Designing a minibinder for a YggU-like protein

The target is a YggU-like protein from Plenodomus.

Target sequence: MSFTAKLTPAIRSVRGSWHLHCHVKPGVDSSRNGISAVTEDAVKVCVAAQAKGGEANDAVLHVIRCALKARRDDVTIVRGLQSRVKIVAVSSLELGDIPTNSGVQRVKRSLLSASCTY

Starting binder sequence: EFEIAGKDISEEQARLFIRQNPEQIEKLFEKKGEDPLFIDMEMHYIKDGRPVTLKGELFISRERFERVLQ

Backbone model:
């Protein structure tokens, strides 16, 4: 029996969707709202909303929807609702396509393109 | 906190994973410097002469990691 452990990648294809492993910094100045970085293991998101009452969650979803030009119903938080570290699921980025590993780089590029907000 | 996601790994198997590999997980906490972490776990073993791989995602804080080791 052997074991391996590693940090989950920032972007992974999972059963017809994309999982984004987001690290959220709430309460930033509004000029810093948006995606600040995409690393191997994190999509780093800054939001002006505070971490109370789901406001940060809504802000993160808005940032991701805008960055990927996704529909409101296509972006959800599937883990980490009470944490600054979240998995955001995005479905149907391309019409009818099943996410693949080659598509990871396309998603990364779209997120990086949006991160030029500052 | 301490949550297990994934199709193949139970909470007991996740605890076993942690207890048998504390240095691998401690290294991830040291490398990242953030808390909690999402960790991909794989367990590899032989069952009835066949290789088996169990996969899961662990969402764990440093505090919970240390408590599992106690």
């Amino acid at each position: 029996m052997s074991f391996t452990a590693k940090l989950t990648p920032a972007i992974r294809s999972v059963r017809g969707s994309w999982h984004l492993h987001c690290h959220v910094k709430p309460g930033v100045d509004s000029s810093r709202n948006g995606i600040s970085a995409v690393t191997e293991d994190a999509v780093k998101v800054c939001v002006a909303a505070q971490a109370k009452g789901g406001e940060a969650n809504d802000a993160v979803l808005h940032v991701i929807r805008c960055a990927l030009k996704a529909r409101r119903d296509d972006v959800t938080i599937v883990r980490g609702l009470q944490s600054r570290v979240k998995i955001v699921a995005v479905s149907s980025l391309e019409l009818g396509d099943i996410p693949t590993n080659s598509g990871v780089q396309r998603v990364k590029r779209s997120l990086l393109s949006a991160s030029c907000t500052y | 906190e301490f949550e297990i996601a994934g199709k193949d790994i139970s909470e007991e198997q996740a605890r076993l994973f942690i207890r048998q590999n504390p240095e691998q997980i401690e290294k991830l906490f040291e490398k990242k410097g953030e808390d909690p972490l999402f960790i991909d776990m794989e367990m590899h073993y032989i069952k009835d002469g066949r290789p088996v791989t169990l996969k899961g995602e662990l969402f764990i804080s440093r505090e919970r990691f240390e408590r599992v080791l106690q």

Nothing here is measured in an experiment; all structures and binding effects are computed predictions.

Does the binder substitution K32->Q enhance binding to the target? Yes, it is predicted to. In the binder's second helix, K32 lies against target L7 and H23 and forms a salt bridge with target D41. Glutamine keeps the first two contacts and gives up the bridge, so the positive charge appears dispensable. Nearby, binder K31 gains contact with target L7 and binder E34 with target V85, which may account for the gain, although some contacts with target F3 and R79 are lost. This mutant becomes the incumbent, the best design so far and the one on which further substitutions are made.

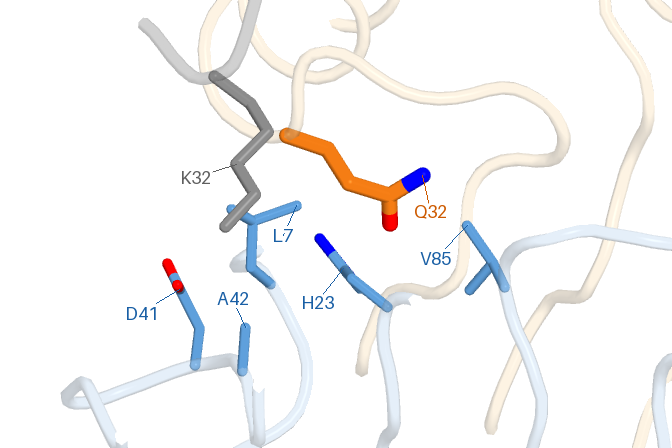
K32->Q is shown with the old side chain in gray, the new one in orange, and target L7, H23, D41 and V85 in blue. Only one of the repeated predictions is pictured each time, with dashes for its possible hydrogen bonds; the text counts only contacts that most of the models share.

Is E57->N better, worse or the same as the incumbent for binding? About the same, by prediction. In the binder's third strand, E57 forms a salt bridge with target R12, which the shorter, neutral asparagine hardly reaches. The bridge seems to add little, and the incumbent stays.

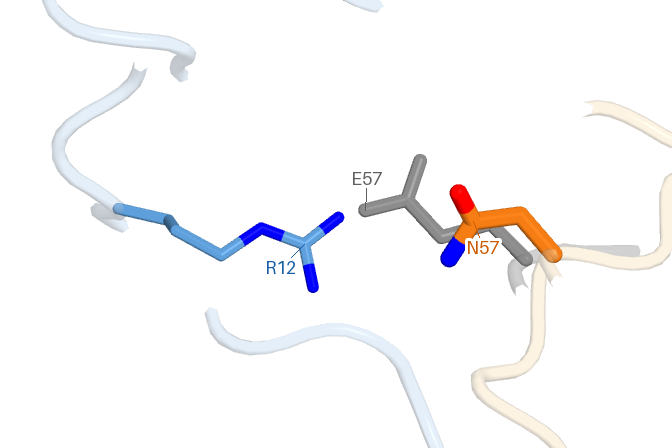
E57->N is shown beside target R12.

If we make I46->E, do we lose affinity? No, predicted affinity is roughly kept. Neither side chain at this position in the binder's second strand makes lasting contact with the target, which probably explains why the charge is tolerated. The substitution is not carried forward.

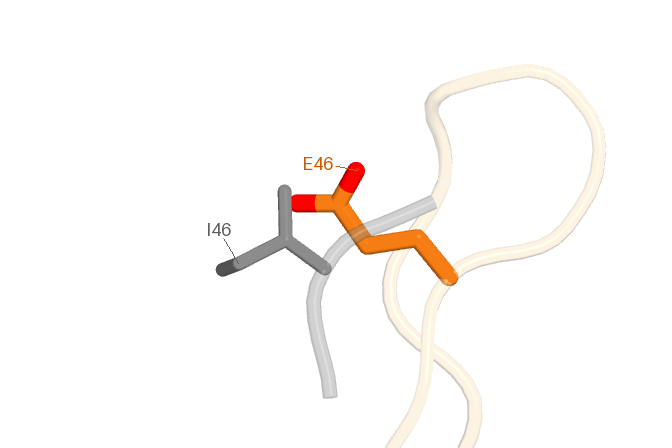
I46->E is shown, with no target residue near enough to draw.

True or false: with P36->E, the binder no longer binds as well as the incumbent? False; it is expected to bind about as well. In the second strand, binder P36 rests against target S83 and V85. Glutamate adds a hydrogen bond to S83 but leaves V85, while binder E34 loses its packing against target H23. These changes may offset one another, and the incumbent stays.

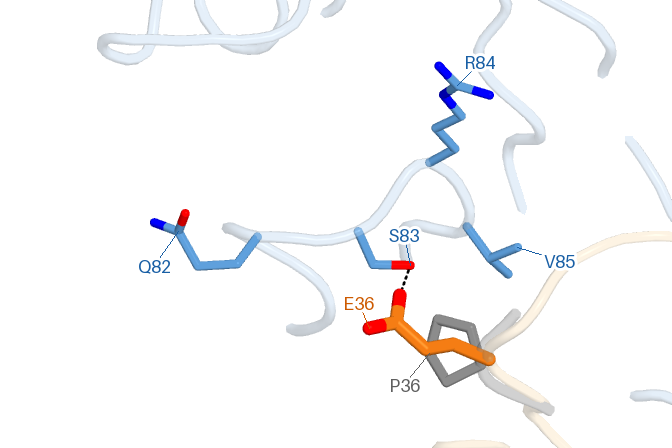
P36->E is shown near target Q82, S83, R84 and V85.

Does the mutant combining L28->F and P36->A enhance binding? Yes, modelled binding improves. In the second helix, binder F28 covers target A5, K6 and L7 just as leucine does, whereas binder A36 only grazes target S83 and V85, which proline packs against. Binder K31 gains a salt bridge to target D41, and binder Q24 and Q32 gain hydrogen bonds to the target's A5 backbone and H23, respectively. The broad ring may cover its patch more fully, but neither substitution can be credited alone. Both enter the incumbent.

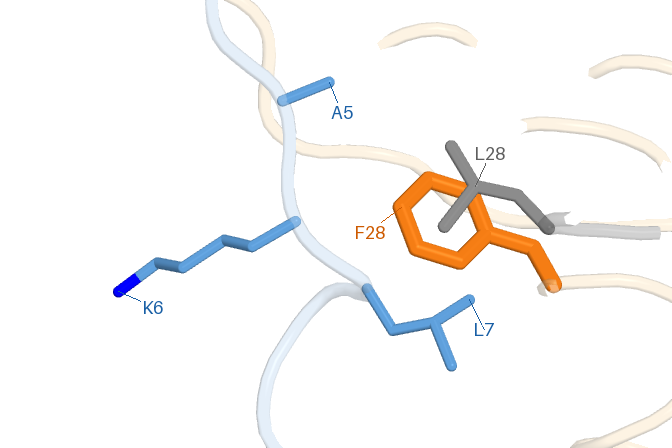
L28->F is shown against target A5, K6 and L7.

Is D40->G better, worse or the same as the incumbent? Its predicted binding is far worse. In the second strand, binder D40 pairs its backbone with target K6, packs against target K6 and T8, hydrogen-bonds to T8 and forms a salt bridge with target R12. Glycine retains only the backbone bond. The likely cost is the loss of an acidic side chain from a basic patch, perhaps compounded by glycine's flexibility within a strand. The binder keeps D40.

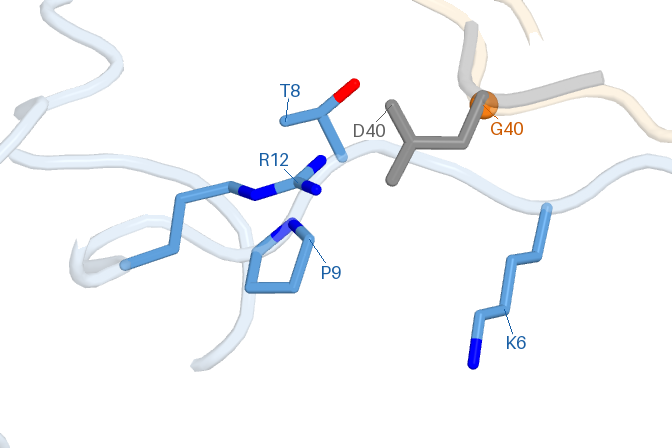
D40->G is shown with target K6, T8, P9 and R12.

If we make M41->Q, do we lose affinity? Yes, computed affinity falls. Both side chains reach from the binder's second strand to target F3, so the contact itself survives. A plausible explanation is that nonpolar methionine suits an aromatic ring better than a polar amide does. The binder keeps M41.

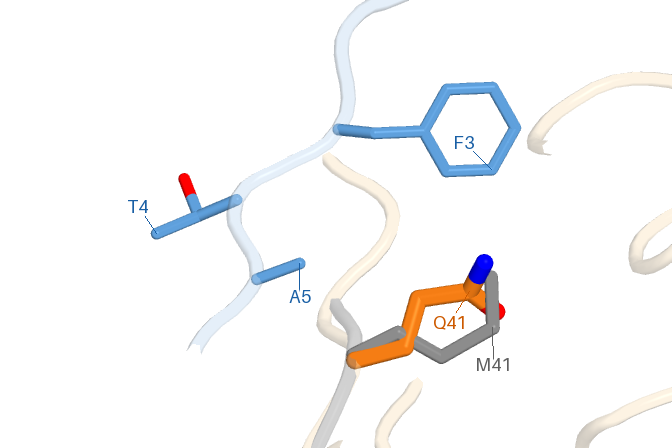
M41->Q is shown beside target F3, T4 and A5.

True or false: with E3->R and Q13->V, the binder no longer binds as well as the incumbent? False; predicted binding is about equal. Arginine at binder position 3, in the first strand, loses the salt bridge to target R79 and finds no steady partner. Binder position 13, in the first helix, only brushes target F3 with either side chain. The bridge looks expendable, though compensation by the second substitution is possible. Neither is kept.

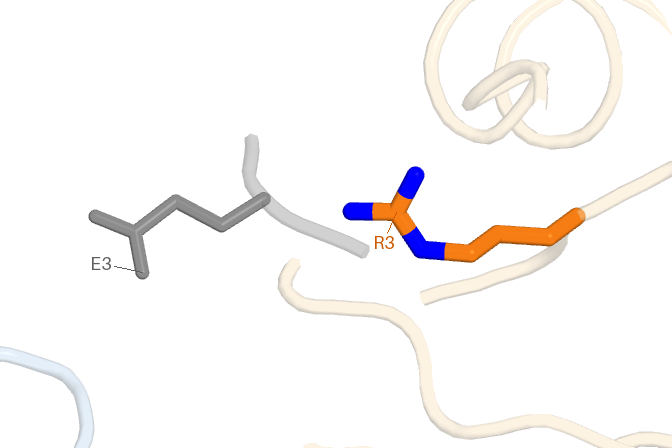
E3->R is shown with the old binder laid onto the new pose and no target residue near enough to draw.

Does pairing E3->R with E34->Q enhance binding? No, modelled binding is essentially unaltered. Binder R3 again gives up the bridge to target R79, while binder Q34, in the loop after the second helix, keeps glutamate's contacts with target H23 and V85. This is further evidence that the bridge contributes little. The incumbent stays.

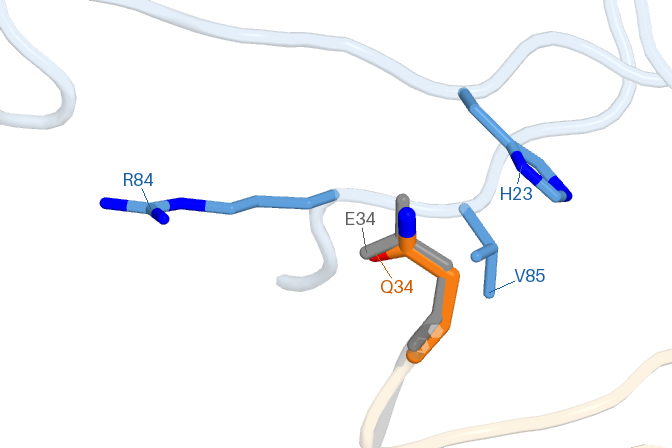
E34->Q is shown with target H23, R84 and V85.

Is the mutant with D40->I and E42->G better, worse or the same for binding? Far worse, by prediction. In the incumbent, these second-strand residues pair their backbones with target K6 and T4, and binder D40 also engages target T8 and R12. The mutant cannot be placed reliably on the target, so its contacts are unknown. Removing the aspartate while loosening the strand with glycine could undermine the pairing, but the two effects cannot be separated. Both substitutions are discarded.

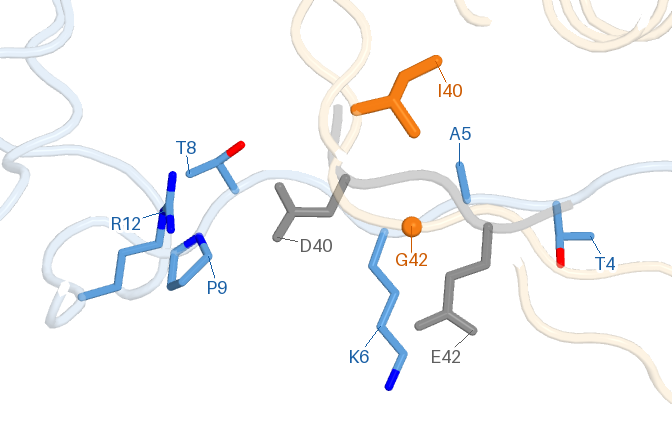
D40->I and E42->G are shown near target T4, K6, T8 and R12.

If we make E34->Q alone, do we lose affinity? No, it is expected to stay about level. Glutamine in this binder loop meets target H23 and V85 as the similarly sized glutamate does, suggesting that the contact needs no charge. The incumbent keeps E34.

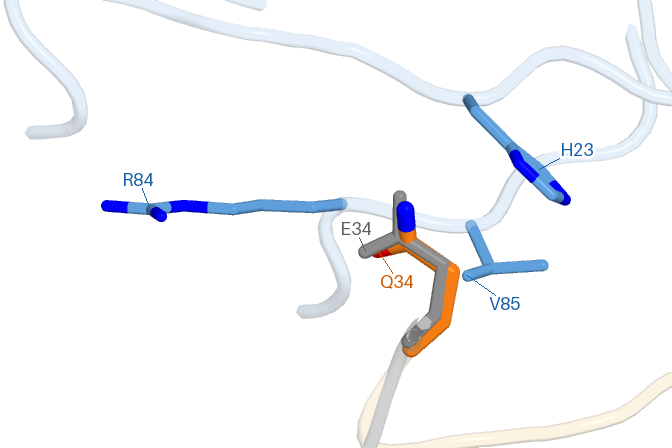
E34->Q is shown beside target H23, R84 and V85.

True or false: with I39->V, the binder no longer binds as well as the incumbent? False; computed binding is much the same. Binder I39, in the second strand, makes only glancing contact with target A5, K6 and T8, and V39 forms a backbone hydrogen bond to target T8. Both residues are branched, nonpolar and well suited to strands, which probably makes the exchange easy. The incumbent keeps I39.

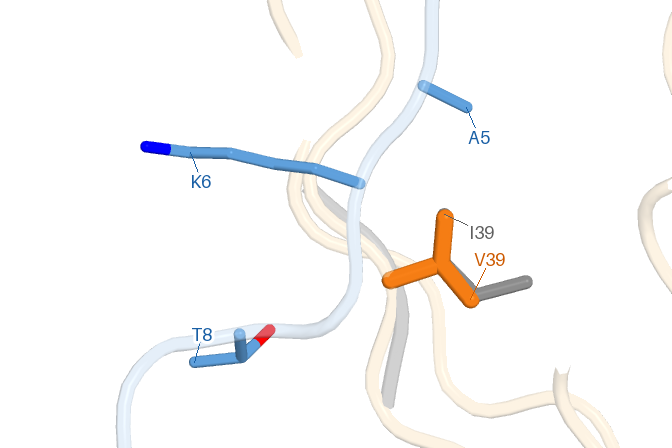
I39->V is shown with target A5, K6 and T8.

Does H44->V enhance binding? No, it reduces predicted binding. Further along the second strand, binder H44 pairs its backbone with target S2 and also hydrogen-bonds to target T4. Valine preserves the pairing, but its side chain cannot form a hydrogen bond, a likely reason for the decline. The binder keeps H44.

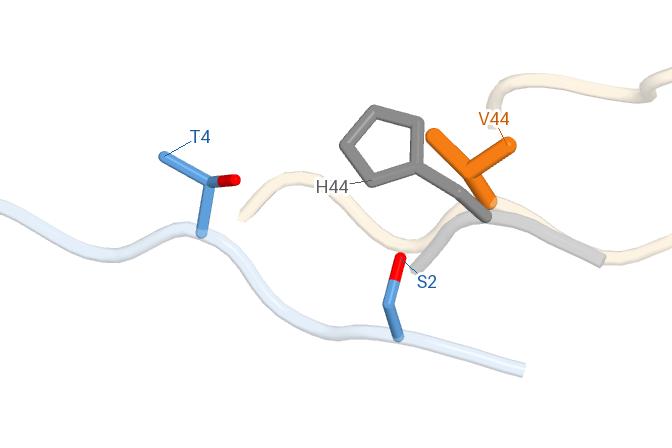
H44->V is shown next to target S2 and T4.

Is the mutant with F28->K and F59->D better, worse or the same as the incumbent? Its modelled binding is far worse. Binder K28 still lies along target A5, K6 and L7 and gains a hydrogen bond to the A5 backbone, while binder Q24 loses its own. In the third strand, binder F59 touches target S83 and V85, but aspartate holds no steady contact. Replacing two aromatic rings with charges may weaken nonpolar packing or the binder's own fold, and either substitution could be responsible. Neither is kept.

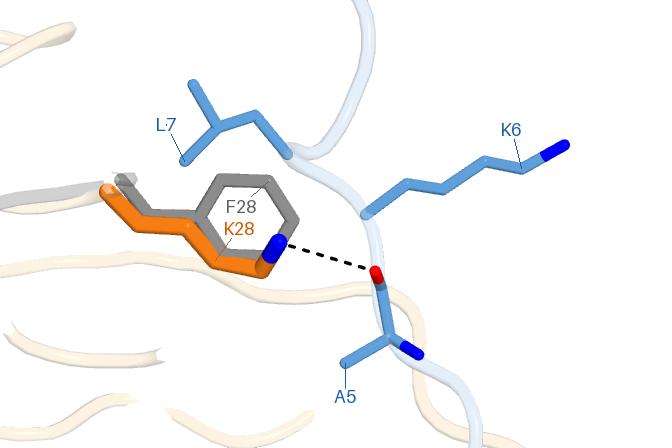
F28->K is shown against target A5, K6 and L7.

If we make E57->N on the present incumbent, do we lose affinity? No, we are predicted to gain it. Binder E57 now forms salt bridges with target R12 and R79. Asparagine trades them for hydrogen bonds to target T8 and R79, including a backbone bond to R79. The same substitution makes little difference before L28->F and P36->A are present, so that pair may shift the interface enough for the short amide to find partners. N57 joins the incumbent.

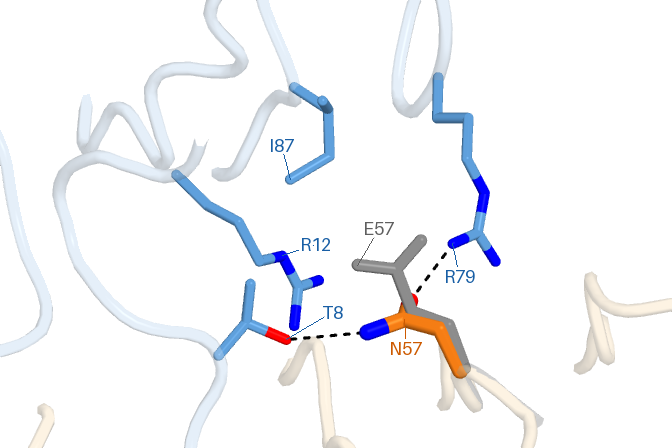
E57->N is shown among target T8, R12, R79 and I87.

True or false: with F38->L, the binder no longer binds as well as the incumbent? True, it is predicted to bind far less well. From the second strand, binder F38 nestles among target H21, R79, V85, K86 and I87. Leucine keeps the backbone bonds to target T8 but no longer reaches R79 or K86. Nonpolar character alone seems insufficient at a site that fits the larger, flat ring. The binder keeps F38.

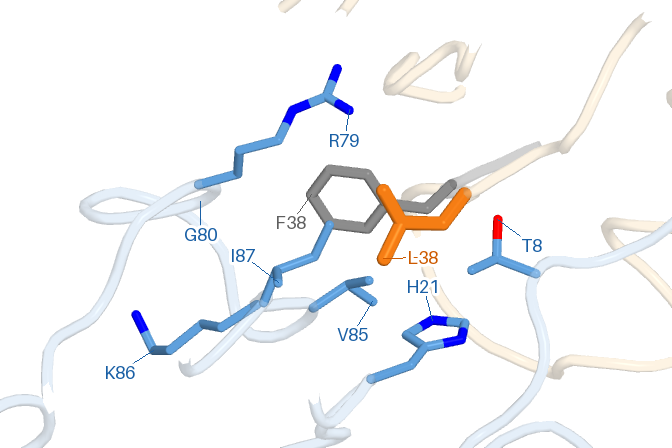
F38->L is shown with target T8, H21, R79, V85, K86 and I87.

Does I39->H enhance binding? No, it sharply reduces predicted binding. Binder I39 only skims target A5, K6 and T8, and the mutant yields no trustworthy bound structure, so the contacts do not explain the loss. Since valine is tolerated, a bulkier, more polar ring may disturb the packing around this strand. The incumbent keeps I39.

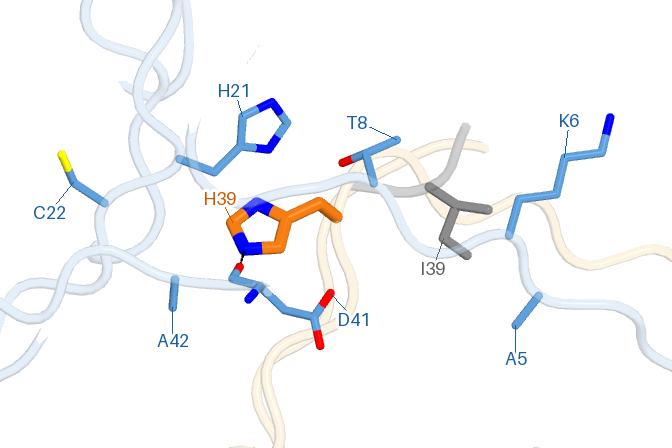
I39->H is shown near target A5, K6, T8, H21 and D41.

The best design overall carries L28->F, K32->Q, P36->A and E57->N, and it is predicted to bind far better than the starting binder.

Final binder sequence: EFEIAGKDISEEQARLFIRQNPEQIEKFFEKQGEDALFIDMEMHYIKDGRPVTLKGNLFISRERFERVLQ

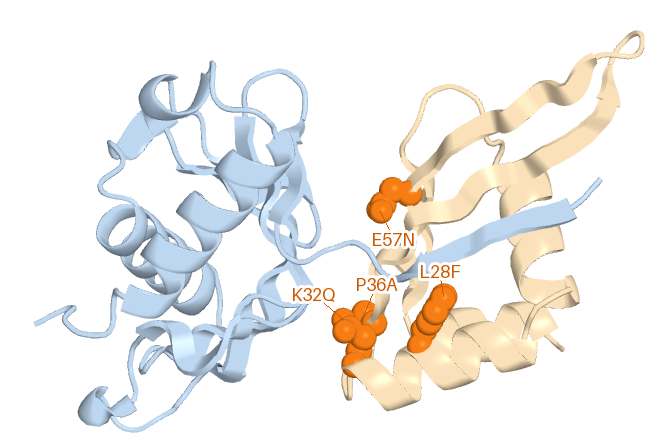
The final complex is shown with the target in pale blue, the binder in pale orange and the side chains that differ from the start as orange spheres.

The predictions favor a binder strand that pairs with the target's N-terminal stretch, with binder positions 38, 40, 42 and 44 bonded backbone to backbone with target T8, K6, T4 and S2. Along that strand, they favor an aromatic ring at 38 for the site around target V85 and I87, aspartate at 40 facing target R12, methionine at 41 against target F3, and a hydrogen-bonding side chain such as histidine at 44 near target T4. A branched, nonpolar residue suits binder position 39.

Around the strand, the favored binder has glutamine at 32 against target L7 and H23, phenylalanine at 28 over target A5 to L7 together with alanine at 36, and, in that setting, asparagine at 57 bonding to target T8 and R79. Charge appears to matter little at binder positions 3, 34 and 46, and a salt bridge is not automatically worth keeping. Within the binder, the predictions argue against shrinking F38, placing histidine at 39, stripping the polar side chain from 40 or 44, making 41 polar, or replacing both F28 and F59 with charged residues.